Redesigning an antibody Fv against an HTH cro/C1-type domain-containing protein

The target was an HTH cro/C1-type domain-containing protein from Cyanobacteriota, or possibly one domain of it: MGKAGQALKQVLEEYGISQYSLSVAMDVERNNVHRWVNEKRDPTAETVVEIVRALKKLNPEASKAFVQIYLGDEQ

The starting Fv, numbered sequentially along each chain: VH: QVQLQQSGAELARPGASVKLSCKASGYISTVYLMQWLKQRPGQGLEWIGAILTDKGKAKFTQKFKDKATLTADKSSTTAYMQLSSLASEDSAVYYCARQELPGSHYLYWGQGTTLTVSS VL: QAVVTQESALTTSPGETVTLTCRSSTGAVSELYVVNWVQEKPDHLFTGLIGGNGSRIPGVPARFSGSLIGDKAALIITGAQTEDEAIYFCALSHGFPLVFGGGTKLTVL

The predicted pose of the binder on its target:
Amino acid sequence: MGKAGQALKQVLEEYGISQYSLSVAMDVERNNVHRWVNEKRDPTAETVVEIVRALKKLNPEASKAFVQIYLGDEQ
Amino acid sequence: QVQLQQSGAELARPGASVKLSCKASGYISTVYLMQWLKQRPGQGLEWIGAILTDKGKAKFTQKFKDKATLTADKSSTTAYMQLSSLASEDSAVYYCARQELPGSHYLYWGQGTTLTVSS
Amino acid sequence: QAVVTQESALTTSPGETVTLTCRSSTGAVSELYVVNWVQEKPDHLFTGLIGGNGSRIPGVPARFSGSLIGDKAALIITGAQTEDEAIYFCALSHGFPLVFGGGTKLTVL
């Protein structure tokens, strides 16, 4: 159900970034990433910032894509 | 190809400290996890901990949280493990293994450093 | 964390296909795990073989492959060779820590 979780799932798949890599880069439990991607719970706005920062470190193009997918339709 | 060169064998007395190093060469990733492992004779591989070199964050098993300290120098592509309050059970071969976070999570292994703790 | 279980020993012959397995005590080894396969040769020479998505590390012979079979991770050696005699470890990660199995001693006769 969550728009941020949907955007994250799409970006992780498109850019070949594992949920493991994201969880390590964010220093969060692997299960939190699993819950976001499976739309069990959407991340908070503060957590979205941390997702963007972690994606930028892993693959800057993935970070840009996430922001575009998550927020691009609201412009 | 990533290659890891570990520091040479160490001989130490009980109660001392030692600092082991692990230098990476070849392809240099901006974000990776440096894993540290212990192997005593006749035993399997035991995970000590890992450091995320970008943030300098380290995590350890409970057994090693007061024994080991992990650091990394990003500019020299070298990771370090300090072992403190050495005892005979710390005698082992210690490995670093670099795990790339982007992509396939390959493990690239160092050759090991033998530590002998004797009186 | 999980206990990771591997066959303690397997014997094969040159040219045969052999499958080594890796099981987690916490349940099925799913795509959520990062699974690595590692070869140990004398004297304590560790070499990565298979990465977390089943890809071979560059330079690893094509006869080595990794997959998920049922609820286990598997290392498959298609056309085993005498130099493949070694101890093989799987390493599972679902976060921290990285958990190693006890290793499988492969004998090629």

All structures and outcomes described here were predicted by computation, and none was measured in an experiment.

The first trial, VH Thr53Pro + VL Ser93Ala, improved predicted binding. VL residue 93, in CDR-L3, lay against target Tyr20 both before and after, and losing the hydroxyl may have made it a better neighbour for the aromatic ring. VH residue 53 made no lasting target contact in either form, although proline could have stiffened CDR-H2. Their effects could not be separated, and both were carried forward in the current lead.

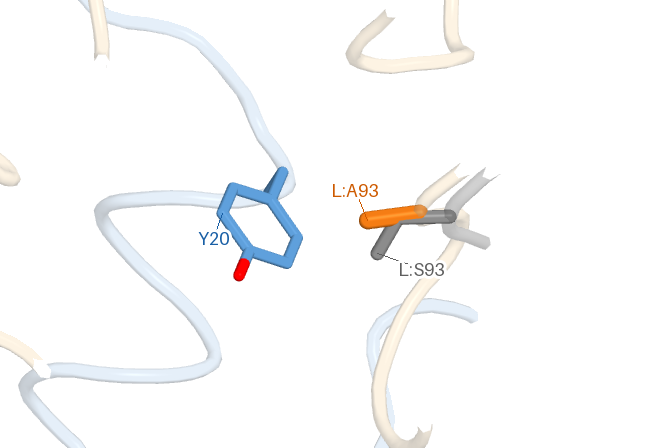
VL Ser93Ala beside target Tyr20, with the old side chain in gray, the new one in orange and the target in blue. The close-ups each come from a single predicted structure, whose polar contacts are dashed; the discussion ignores those that don't recur across predictions.

In trial 2, VL Gly95Arg + VL Phe96His scored below the current lead and was dropped. In CDR-L3, Gly95 had only grazed target Tyr20, and Phe96 had grazed target Val24. The variant could not be placed reliably on the target. Added charge and polarity near these side chains may have been unfavorable, but such faint contacts offered little explanation.

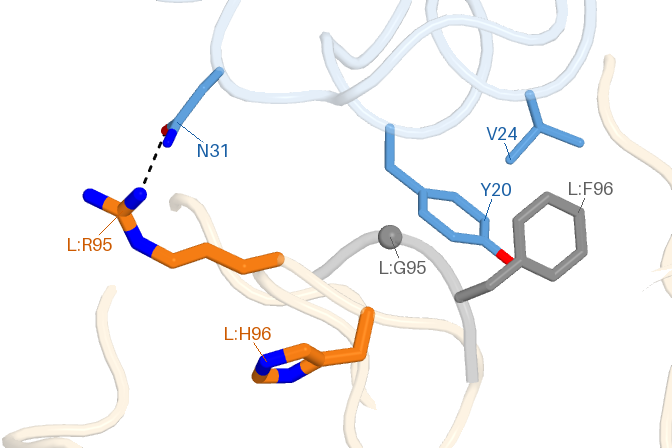
VL Gly95Arg + VL Phe96His with target Tyr20, Val24 and Asn31.

Trial 3, VH Val31Ile + VH Leu52Ile, left predicted binding essentially unchanged. In CDR-H1, Val31 had rested on target Lys57, and the larger isoleucine also reached target Ala25 and Leu58. In CDR-H2, Ile52 met target Val24 just as leucine had. The wider contact brought no net benefit, and neither substitution was kept.

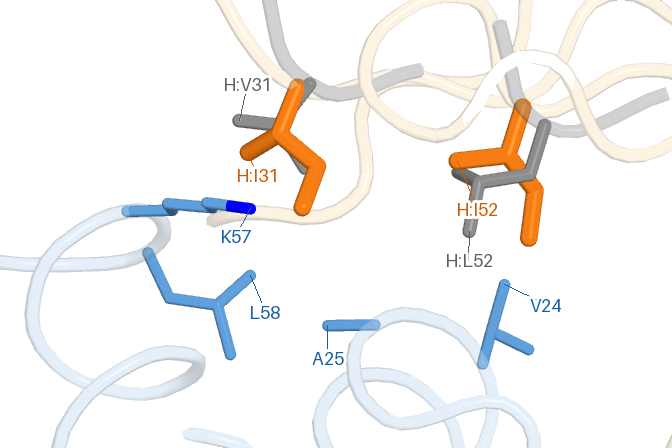
VH Val31Ile + VH Leu52Ile with target Val24, Ala25, Lys57 and Leu58.

Trial 4 introduced VL Val34Asn, which was expected to hurt binding. This CDR-L1 valine had pressed against target Tyr20, and with asparagine no dependable complex emerged. The two side chains are similar in size, so the likely problem was a polar amide where the tyrosine ring had met hydrocarbon. Valine stayed.

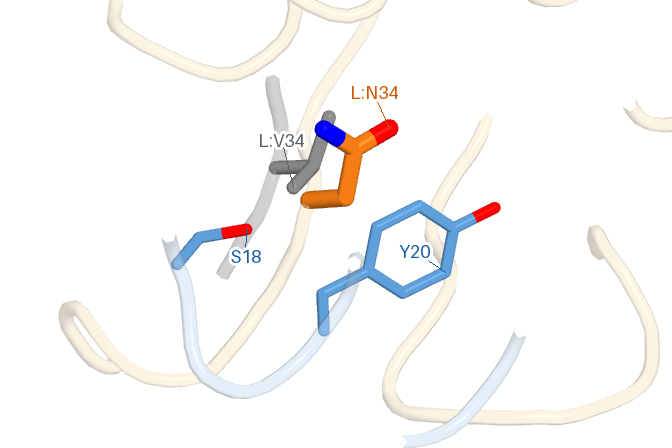
VL Val34Asn with target Ser18 and Tyr20.

With VH Lys59Tyr + VH Leu101Thr in trial 5, predicted binding was greatly reduced. Lys59 in CDR-H2 had formed a salt bridge with target Asp27, while Leu101 in CDR-H3 had covered target Ser21 and Val24. The variant's position on the target was uncertain. Tyrosine lacks the charge for that bridge, and threonine is shorter and more polar than leucine, so either could have been responsible. Both were discarded.

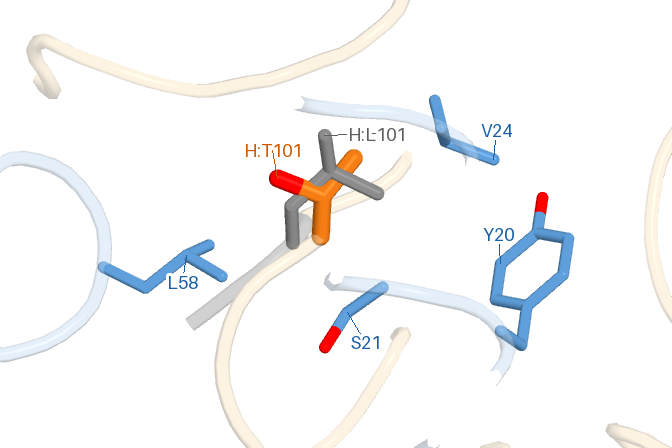
VH Leu101Thr, superimposed on the earlier design's pose, with target Tyr20, Ser21, Val24 and Leu58.

VH Pro102Val, in trial 6, scored above the current lead and replaced it. The CDR-H3 proline had scarcely reached target Leu58, whereas valine settled against it. A better hydrophobic fit was a plausible cause, perhaps aided by a freer backbone. Elsewhere, backbone hydrogen bonds appeared from VL Leu32 to target Arg30 and from VL Gly95 to target Tyr20, while that from VL His94 to target Arg30 disappeared. VH Val31 also lost its packing with target Lys57, as did VH Lys57 with target Asp27.

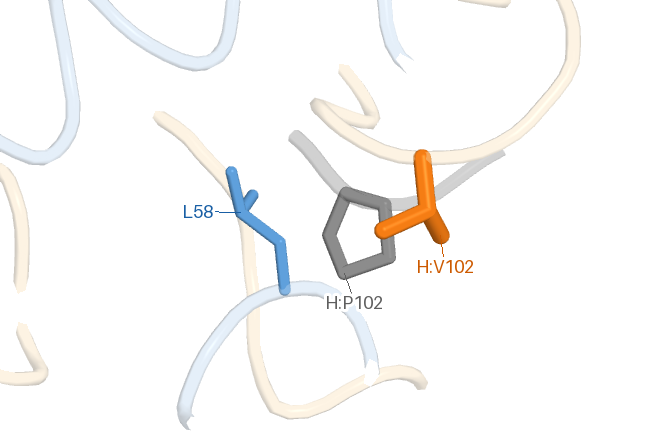
VH Pro102Val with target Leu58.

Trial 7 combined VH Leu101Asp + VL Gly95Ile and scored far below the current lead. Leu101 had lain against target Tyr20 and Val24, its backbone hydrogen-bonded to target Ser21, and the Gly95 backbone had bonded to target Tyr20. No reliable arrangement was found for the variant, which was set aside. Burying a carboxylate on a nonpolar patch was probably costly, although the branched isoleucine might also have strained CDR-L3.

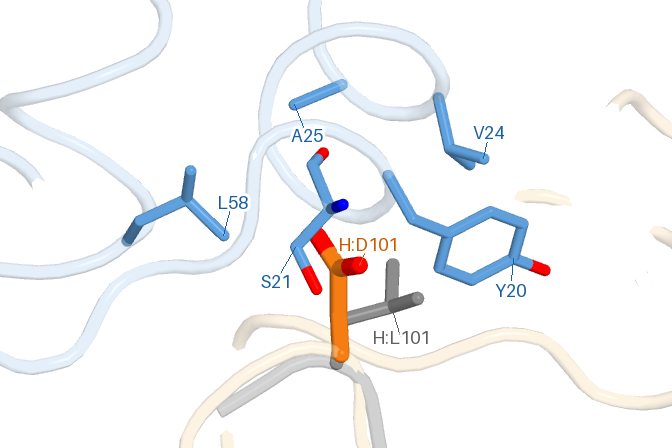
VH Leu101Asp, overlaid on the earlier design's pose, with target Tyr20, Ser21, Val24, Ala25 and Leu58.

In trial 8, VH Leu101Thr + VL Leu32Glu was expected to hurt binding severely. VL Leu32, in CDR-L1, had touched target Arg30 and His34 in addition to making its backbone bond. Glutamate might seem a natural partner for arginine, but the complex was too uncertain to show any such pairing, and the variant was rejected. Threonine at VH 101 had now featured in two large losses, suggesting that it could not replace leucine over target Tyr20 and Val24.

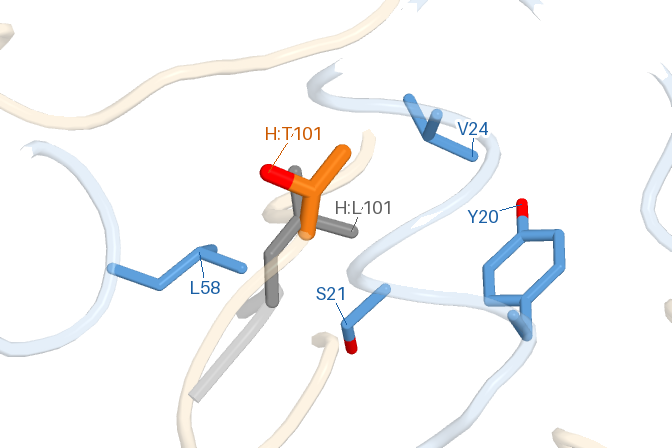
VH Leu101Thr with target Tyr20, Ser21, Val24 and Leu58.

Trial 9, VH Leu101Phe + VH Val102Ile, sharply reduced predicted binding. The original pair had fitted against target Tyr20, Val24 and Leu58, but the larger pair gave no trustworthy placement and was not kept. Both replacements were hydrophobic, so nonpolar character alone appeared insufficient. The rigid ring, the extra carbon at VH 102 or both may have crowded the site.

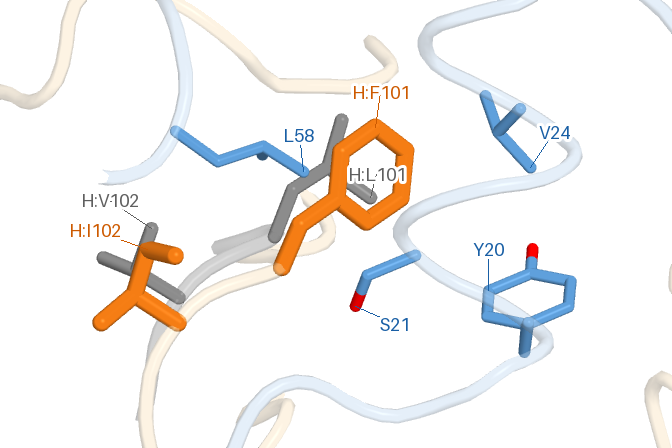
VH Leu101Phe + VH Val102Ile with target Tyr20, Ser21, Val24 and Leu58.

The pair in trial 10, VH Asp54Glu + VL Tyr33Trp, scored below the current lead. In CDR-H2, glutamate preserved aspartate's packing and salt bridge with target Lys57. In CDR-L1, tyrosine had brushed target Arg30, whereas tryptophan found no steady partner. VL Leu32 lost its hold on target Arg30 and VL Gly95 its bond to target Tyr20, although VH Val31, VH Leu101 and VL His94 gained contacts. Disturbance of the VL loops was one possible cause, but the longer acid could not be excluded. Neither substitution went forward.

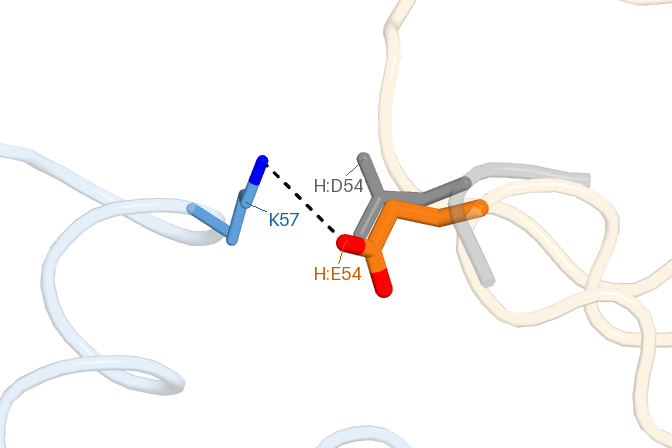
VH Asp54Glu with target Lys57.

VL Ser30Ala, in trial 11, made no appreciable difference to predicted binding. Neither side chain at this CDR-L1 position engaged the target consistently. VH Leu101 gained packing with target Ser21, while target Arg30 lost packing with VL Leu32 and a hydrogen bond with VL His94. The current lead kept its serine.

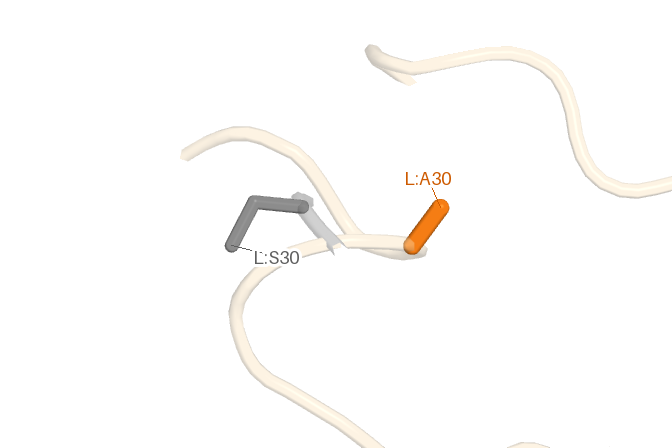
VL Ser30Ala, with no target residue near enough to be drawn.

Trial 12 tested VH Leu101Asn + VL Leu32Tyr, and predicted binding fell steeply. The variant had no well-defined position on the target and was discarded. Asparagine resembles leucine in outline but is polar, so it probably suited target Tyr20 and Val24 poorly. The bulkier tyrosine, replacing a leucine beside target Arg30 and His34, may have contributed.

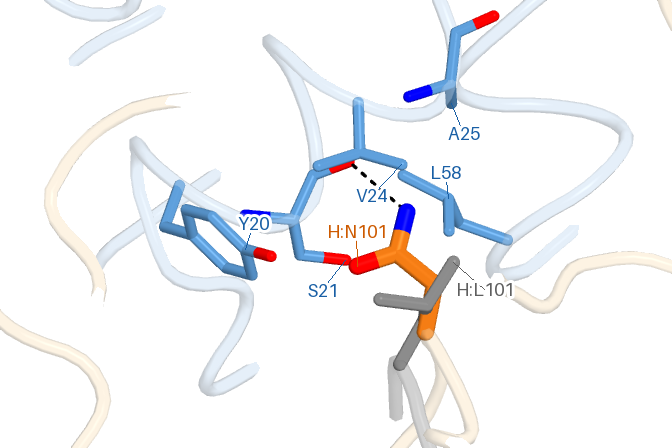
VH Leu101Asn with target Tyr20, Ser21, Val24, Ala25 and Leu58.

In trial 13, VL Gly95Gln was expected to help binding and joined the current lead. Glycine had offered only a backbone hydrogen bond to target Tyr20. Glutamine instead hydrogen-bonded to target Ser23 and the backbone of target Val28, and lay against target Arg30. Its long, neutral side chain seemed well matched to these polar groups. VH Val31 and VH Leu101 regained packing with target Lys57 and Ser21, respectively, and VH Lys55 bonded to the backbone of target Met26. These gains apparently outweighed contacts lost by VL Leu32, Ala93 and His94.

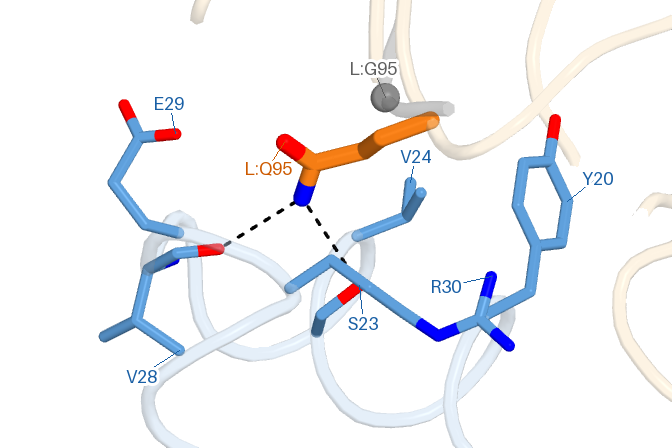
VL Gly95Gln with target Tyr20, Ser23, Val24, Val28, Glu29 and Arg30.

Trial 14, VH Asp54Gln + VH Lys55Trp, reduced predicted binding and was not adopted. Glutamine gave up aspartate's packing and salt bridge with target Lys57. Tryptophan lost lysine's hydrogen bond to the target Met26 backbone and only skimmed target Ala25 and Lys57. Contacts also shifted in VL, where Gln95 left target Arg30. The result suggested that aromatic bulk could not make up for the polar interactions of CDR-H2.

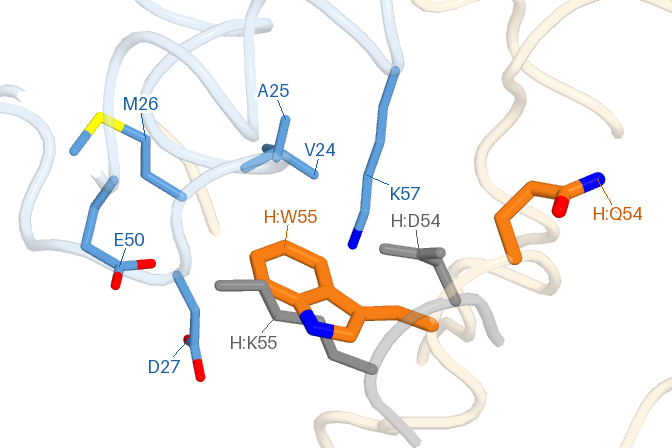
VH Asp54Gln + VH Lys55Trp with target residues including Ala25, Met26, Asp27 and Lys57.

With VH Val31Met + VH His105Leu, trial 15 scored above the current lead, and both substitutions were kept. Val31 had touched target Lys57 and Leu58, and the flexible methionine extended to target Ala25 as well. In CDR-H3, His105 had hydrogen-bonded to target Ser18 and Ser21, which leucine hardly reached. VH Gln99 lost its contacts with target Tyr20, and VH Lys55 traded its bond to target Met26 for packing. Broader nonpolar contact may have helped, but isoleucine had reached the same residues in trial 3 without a net gain, so the contacts did not fully explain the result.

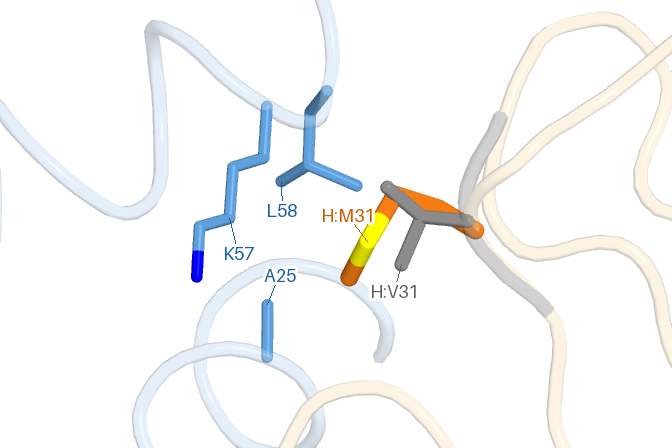
VH Val31Met with target Ala25, Lys57 and Leu58.

In trial 16, VH Ser104Ala + VH Leu107Ile scored about level with the current lead and was left out. Neither CDR-H3 position had a persistent target contact before or after, consistent with tolerance of conservative changes there.

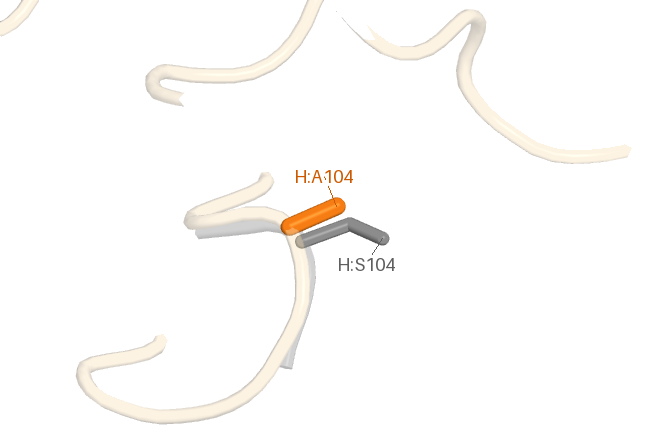
VH Ser104Ala, with no target residue within drawing distance.

Trial 17, VL Leu32Arg, left predicted binding about the same, and leucine was retained. Both residues hydrogen-bonded to target Arg30 through their own backbone, which probably explained why such a different side chain was tolerated.

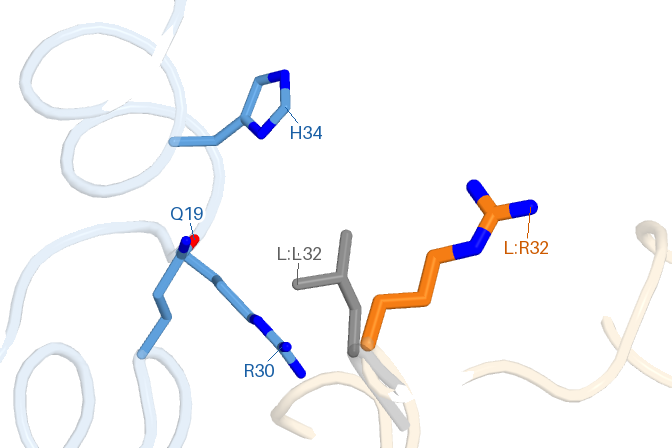
VL Leu32Arg with target Gln19, Arg30 and His34.

The best design overall was the lead from trial 15, which scored far above the starting Fv and had a confidently predicted interface. It carried VH Val31Met + VH Thr53Pro + VH Pro102Val + VH His105Leu + VL Ser93Ala + VL Gly95Gln.

Its sequence was: VH: QVQLQQSGAELARPGASVKLSCKASGYISTMYLMQWLKQRPGQGLEWIGAILPDKGKAKFTQKFKDKATLTADKSSTTAYMQLSSLASEDSAVYYCARQELVGSLYLYWGQGTTLTVSS VL: QAVVTQESALTTSPGETVTLTCRSSTGAVSELYVVNWVQEKPDHLFTGLIGGNGSRIPGVPARFSGSLIGDKAALIITGAQTEDEAIYFCALAHQFPLVFGGGTKLTVL

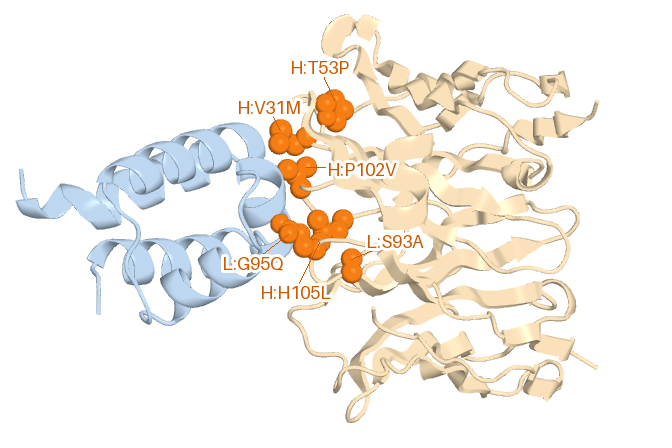
The whole final complex, with the target in pale blue, the binder in pale orange and side chains that differ from the start as orange spheres.

For this target, the predictions favored a closely fitted nonpolar centre. Leucine at VH 101 covered target Tyr20, Ser21 and Val24, supported by VL Val34 on target Tyr20 and by VH Leu33, VH Leu52 and VL Phe96 on target Val24. Valine at VH 102 suited target Leu58, with VH Met31 alongside. Around this centre, they favored specific polar partners: glutamine at VL 95 for target Ser23 and the target Val28 backbone, aspartate at VH 54 for target Lys57, lysine at VH 59 for target Asp27, and the backbones of VL 32 and VL 94 for target Arg30.

The predictions argued most strongly against replacing VH Leu101, since polar, charged and aromatic alternatives all accompanied large losses, though always with a second substitution. They also disfavored a polar amide at VL 34 and, on the evidence of paired substitutions only, the removal of either CDR-H2 salt bridge.